Q: The starting design is an antibody Fv against a bacterial DUF2283 domain-containing protein.

Target: MKIEYDKEADALYIQLKEVRVFDNIDIEDGVTIDVDEKGHIIGIEILDATKKLSRESLSNIIIENLPIEKVETVTI

Starting design: VH: QVQLVQSGAEVKKPGASVKVSCKASGYTFTDYFINWVRQAPGQGLEWMGDILTNDGDTQYDKKFQGRVTMTRDTSISTAYMELSRLRSDDTAVYYCARTNVRQGGTSGMDVWGQGTTVTVSS VL: DIQMTQSPSFLSASVGDRVTITCRASQGISKNLAWYQQKPEKAPKRLIYAASTLQSGVPSRFSGSGSGTEFTLTISSLQPEDFATYYCQQRKASYATFGQGTKLEIK

Predicted starting complex, target first:
Amino acid sequence: MKIEYDKEADALYIQLKEVRVFDNIDIEDGVTIDVDEKGHIIGIEILDATKKLSRESLSNIIIENLPIEKVETVTI
Amino acid sequence: QVQLVQSGAEVKKPGASVKVSCKASGYTFTDYFINWVRQAPGQGLEWMGDILTNDGDTQYDKKFQGRVTMTRDTSISTAYMELSRLRSDDTAVYYCARTNVRQGGTSGMDVWGQGTTVTVSS
Amino acid sequence: DIQMTQSPSFLSASVGDRVTITCRASQGISKNLAWYQQKPEKAPKRLIYAASTLQSGVPSRFSGSGSGTEFTLTISSLQPEDFATYYCQQRKASYATFGQGTKLEIK
């Protein structure tokens, strides 16, 4: 899972799968879901992210109780 | 600096094929689609297709299906477009352009190659 | 396939004028729209993406608006260097489609 913020567009993208986008579905103004050919969710796009979310929410992402046996550290 | 540099101009006869290269630099090649867009003299922009650079998955506009092949070599960050069975109306400038795979719907094509002129004449 | 129709196809205006170019989609595309400027003998340059986000380095006299099926590109005070052809482009689904272009000339 990769989370990317475009500060020029104020757009947050949550990439669930690295596959070709077949279509996207509007959930609300500025919020869309990307789907594959089978209709499975592969990504979520949030425009105006600092308005829809707080700056603190964008700065602080906490993942609790991950169901993983190995931890791989990615340094950015 | 991010850039896409294309191969030089080509002059071809009808029935031949042309292969245009597009070398990327200054960014992670597999984070972007490579689109191919052409423009006939005095005409508008025409999307031909794209290639997902991480796995090589392609999609083509129906107009070019069966005549176009898009490939890439990730080891040298280069995309290729080959157009076969050339006709005089394939005379155009051919551009490569990148699109962010994670924001592709809204991001458009942020960096373009300089264009490659292909002239098809008898 | 999603059709993109620009209007006008040709526009003549004076330096300092406010210019508006419209682009209409044949079906809803949300904010999946970009605007490009192309000068003669040059590759297109992205001006605006996500319908209204101005590309870094593009003058603030350019602005975009719209969502769904109707979009506008506005130049608030036309400058001599704004002579170009302007294209809109959609990519709601996997396929991209360009409008036919709007050629902007100065009177």

How does it sit?

A: VH D50 and D57 form salt bridges with target R20, and VH R102 with target E4. VL Y49 hydrogen-bonds to target D6 and E8, while VL K92 pairs with target D23. All structures and outcomes here are computed, not measured. Numbering is sequential along each chain; antibody residues carry VH or VL, and the rest are the target's.

Q: VL K31 rests against L47. Is my colleague right that VL K31D binds more poorly than the start?

A: Yes, predicted binding is weaker, so the start remains the incumbent. The variant cannot be placed reliably, but nearby D29 and D48 may repel an aspartate.

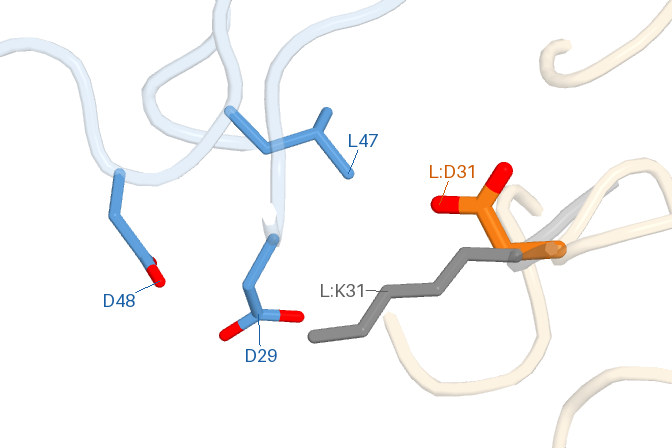
VL K31D, with the old side chain gray, the new one orange, and target D29, L47 and D48 blue. Dashes in these pictures mark polar contacts in a single prediction; only those that persist from model to model count as bonds in the text.

Q: VL N32 only grazes N24. What does VL N32R do to affinity?

A: It raises predicted affinity greatly, and this variant becomes the incumbent. The arginine lies against N24, forms a salt bridge with D26 and hydrogen-bonds to T32. Its reach and charge probably suit this acidic stretch of strand. Other contacts shift too: VH D31 gains a salt bridge with K2, while VL S30 lets go of D26.

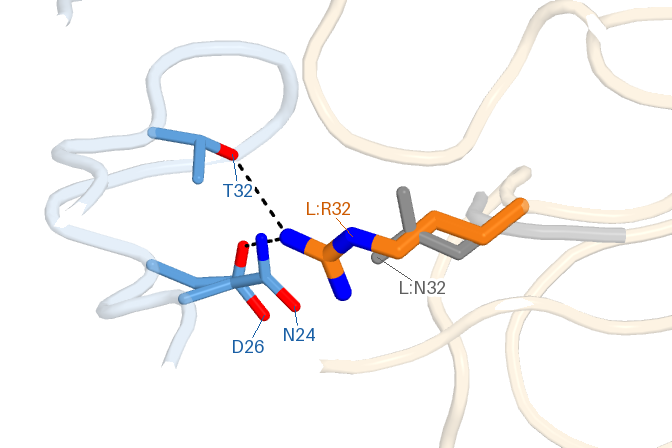
VL N32R with target N24, D26 and T32.

Q: VH T106 hydrogen-bonds to E45. True or false: VH T106S makes a weaker binder.

A: True, it is predicted to be far weaker, so threonine stays. Serine keeps the bond, though the VH G104 backbone loses its own to E45. Threonine's methyl group may steady the loop, but the contacts hardly explain so large a drop.

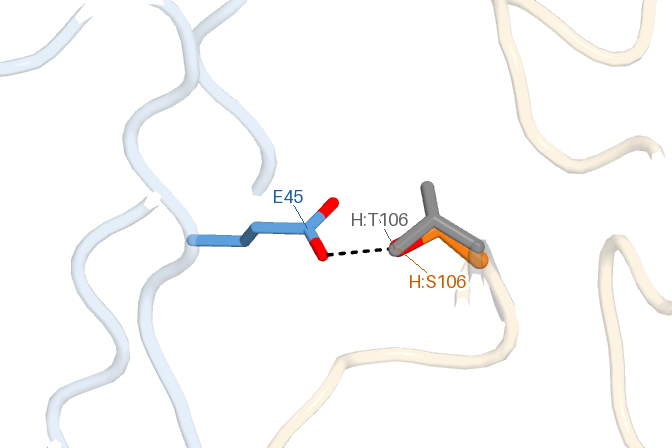
VH T106S with target E45.

Q: Framework residue VL Y49 bonds to D6 and E8 and leans on D6 and A9. My colleague expects VL Y49N to bind less well. Is that so?

A: Yes, far less well in the prediction, and tyrosine is retained. No dependable pose emerges; asparagine is plausibly too short to replace both the ring's packing and the hydroxyl's bonds.

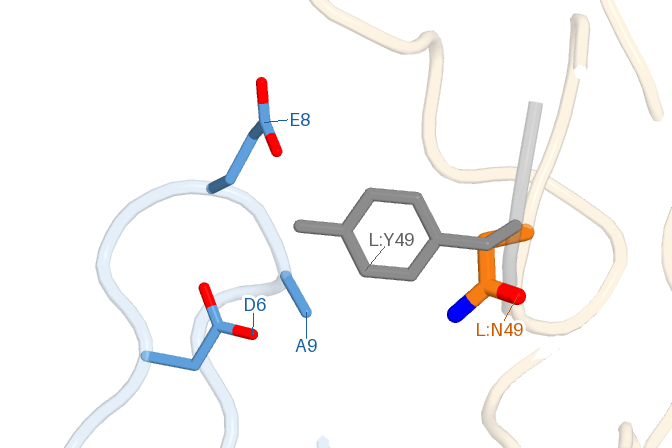
VL Y49N with target D6, E8 and A9.

Q: VH D57 holds R20 through a salt bridge and a backbone hydrogen bond. Tell me what VH D57K does to affinity.

A: It lowers computed affinity sharply and is dropped. The backbone bond survives, but the salt bridge goes, as do hydrogen bonds from CDR-H3 to E4 and E45. A positive charge beside R20 probably unsettles the wider interface.

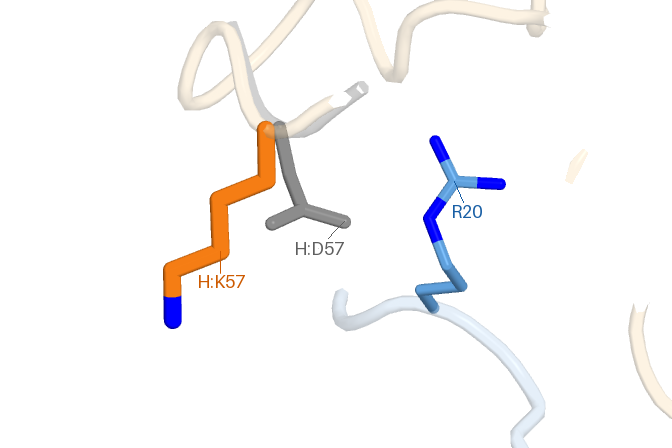
VH D57K with target R20.

Q: VH G104 bonds to E45 through its backbone. True or false: VH G104N weakens binding.

A: False; predicted binding barely shifts, and glycine stays. Asparagine gives up that bond and touches V21, while VH R102 gains a hydrogen bond to Q15. The gains and losses may cancel.

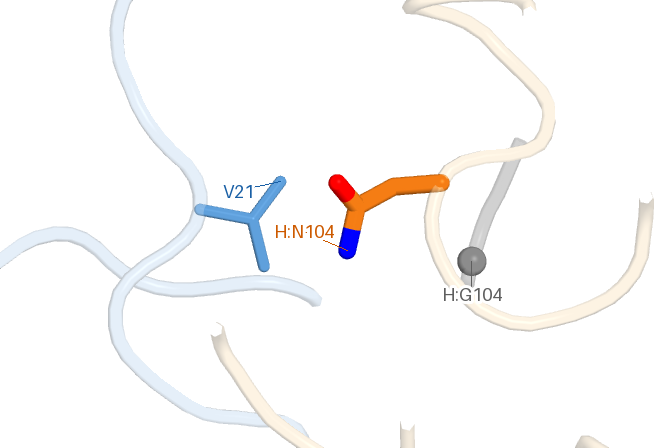
VH G104N with target V21, the old binder laid onto the new pose.

Q: VL K31 still rests on L47. Does VL K31R bind more poorly, as my colleague suspects?

A: No, it is predicted to bind more strongly and becomes the incumbent. Arginine keeps the L47 contact and adds salt bridges with D29 and D48, and VL S94 gains a bond to the V21 backbone. The broad guanidinium group seems able to span two acids that lysine does not engage.

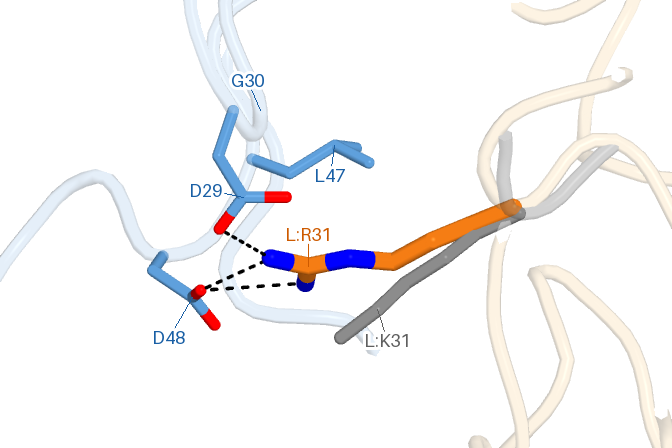
VL K31R with target D29, G30, L47 and D48.

Q: VH Q103 hydrogen-bonds to D6. How does VH Q103F affect affinity?

A: Modelled affinity rises, and the mutation is carried forward. The ring lies across E4, D6, A11, L12 and Y13, and VH R102 gains a hydrogen bond to Q15. Covering this strand surface is apparently worth more than one polar bond.

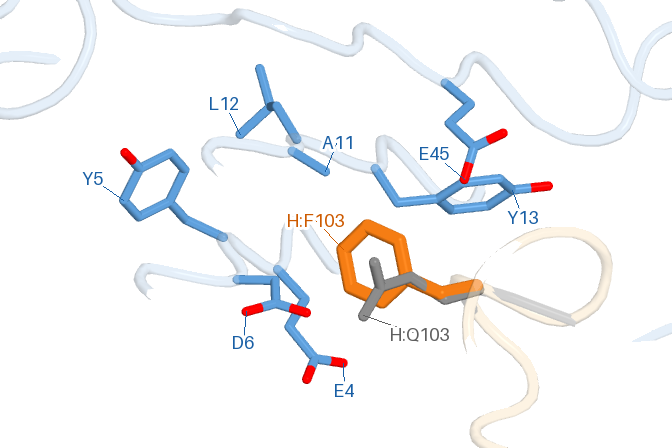
VH Q103F with target residues including E4, D6, A11, L12 and Y13.

Q: VL T53 sits against E8 and A9. True or false: VL T53Y is a weaker binder.

A: True, according to the prediction, so threonine remains. Tyrosine still touches A9 and bonds to its backbone and to D48, but the packing on E8 is lost, along with the VL S56 bond to E8. The larger ring may disturb the fit along this target loop.

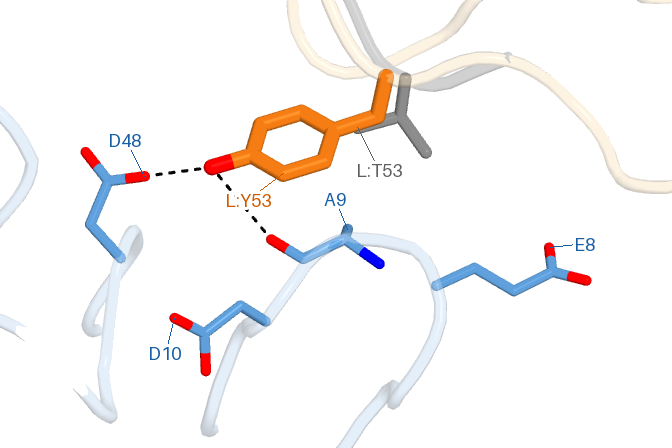
VL T53Y with target E8, A9, D10 and D48.

Q: VL S56 makes that bond to E8 through its backbone. My colleague thinks VL S56D binds more poorly. Do you agree?

A: No, expected binding is comparable, and the incumbent stands. The backbone bond persists, which may explain the tolerance, although aspartate brings a like charge near E8 and VH N54 loses its bond to E18.

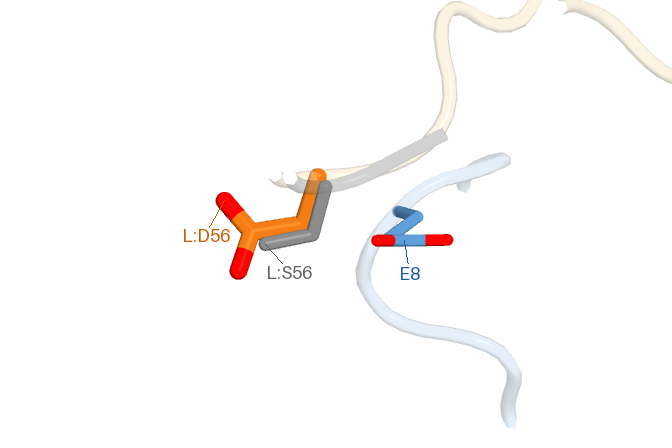
VL S56D with target E8.

Q: VL Q55 just brushes E8. What does VL Q55K do to affinity?

A: It leaves predicted affinity about unchanged and is not adopted. Lysine also scarcely reaches E8, so its complementary charge presumably goes unused.

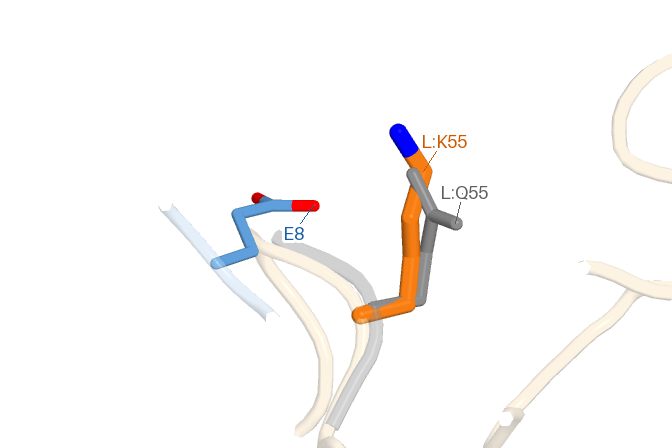
VL Q55K with target E8.

Q: VL R32 engages N24, D26 and target T32. True or false: VL R32T weakens binding.

A: True, modelled binding falls, and arginine is kept. Threonine makes no lasting contact with the target. VL K92 takes over from VL A93 in bonding to N24, but that apparently cannot replace a long, positive side chain reaching D26.

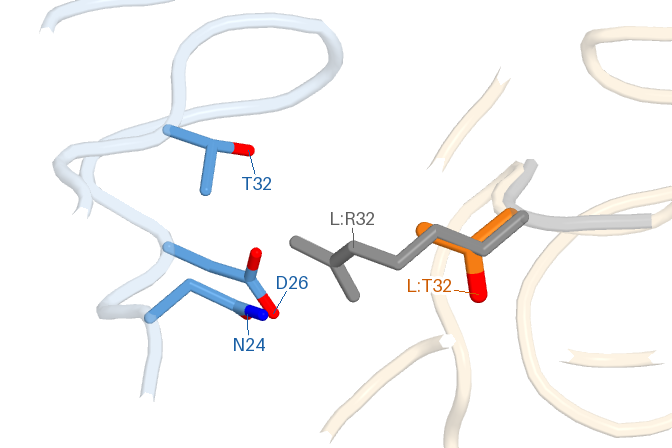
VL R32T with target N24, D26 and T32.

Q: VH N54 bonds to the backbone of E18. Is VH N54Y the poorer binder my colleague takes it for?

A: No, it is predicted to bind about as well, and asparagine stays. Tyrosine hydrogen-bonds to E18 and packs against it, which looks like an even exchange.

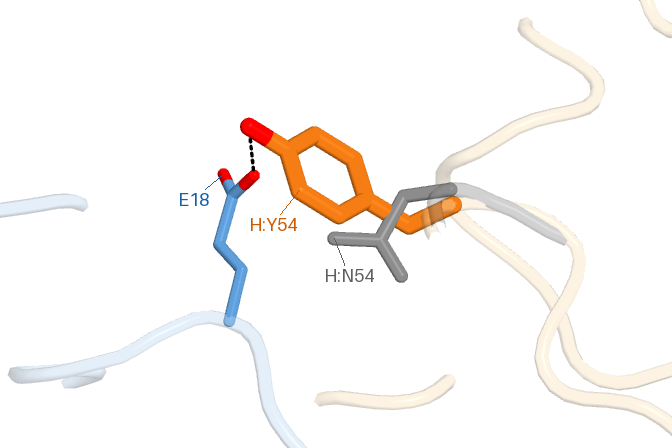
VH N54Y with target E18.

Q: VH D55 has only glancing contact with E18 and V19. Tell me how VH D55T changes affinity.

A: Computed affinity hardly moves, so the incumbent holds. Threonine merely skims E18, and VH N54 loses its bond there, suggesting that this edge contributes little.

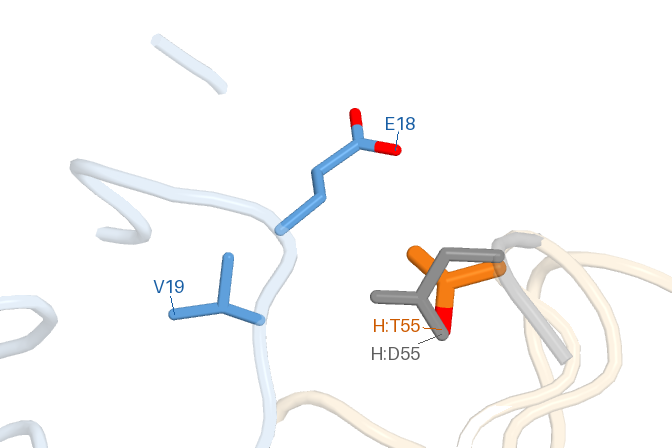
VH D55T with target E18 and V19.

Q: At the same lightly engaged position, true or false: VH D55R makes a weaker binder.

A: False; predicted binding is similar, and aspartate remains. Arginine settles against V19 while VH D57 loses its salt bridge with R20, so the new packing may offset the loss.

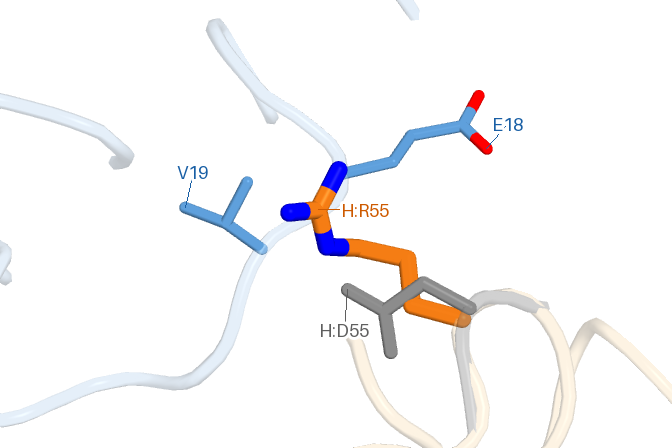
VH D55R with target E18 and V19.

Q: VL R31 pairs with D29 and D48 and touches L47. My colleague believes VL R31W binds more poorly. Does it?

A: Yes, it is predicted to, and arginine stays. Tryptophan lies against G30 and L47 but forms neither salt bridge. Taken with the lysine and aspartate results, this suggests the site rewards a positive charge that reaches both acids.

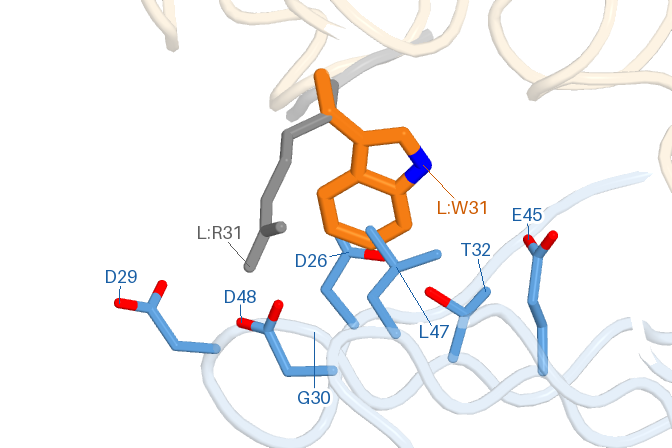
VL R31W with target residues including D29, G30, L47 and D48.

Q: Which variant ranks best overall?

A: The one combining VL N32R, VL K31R and VH Q103F. It is predicted to bind far better than the start, with a confidently modelled interface.

Final design: VH: QVQLVQSGAEVKKPGASVKVSCKASGYTFTDYFINWVRQAPGQGLEWMGDILTNDGDTQYDKKFQGRVTMTRDTSISTAYMELSRLRSDDTAVYYCARTNVRFGGTSGMDVWGQGTTVTVSS VL: DIQMTQSPSFLSASVGDRVTITCRASQGISRRLAWYQQKPEKAPKRLIYAASTLQSGVPSRFSGSGSGTEFTLTISSLQPEDFATYYCQQRKASYATFGQGTKLEIK

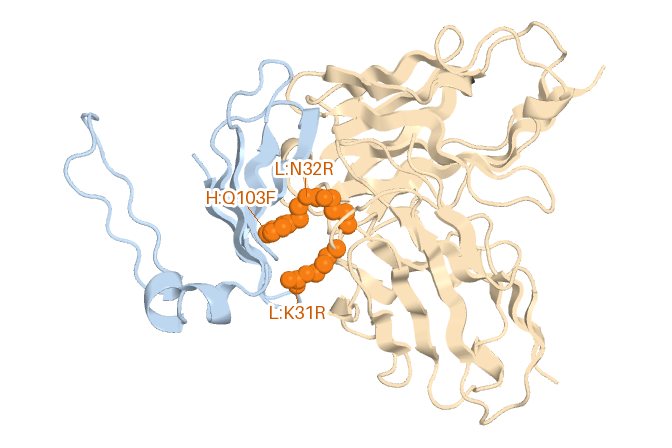
The final complex, with the target pale blue, the binder pale orange and the side chains that differ from the start as orange spheres.

Q: What does this target want from a binder?

A: The predictions favor arginines at VL 31 and VL 32, facing acidic D26, D29 and D48, and an aromatic ring at VH 103 over the strands around A11 and Y13. They also favor keeping tyrosine at VL 49, threonine at VH 106 and VL 53, and aspartate at VH 57, which joins VH D50 in holding R20. VH 54, VH 55, VH 104, VL 55 and VL 56 accept the mutations tried without clear gain.

They argue against an acid or tryptophan at VL 31, smaller side chains at VL 32, VL 49 or VH 106, and a bulky ring at VL 53. Although the site is largely acidic, positive charge appears to help only where it reaches an acid, and lysine at VH 57, beside R20, is strongly disfavored.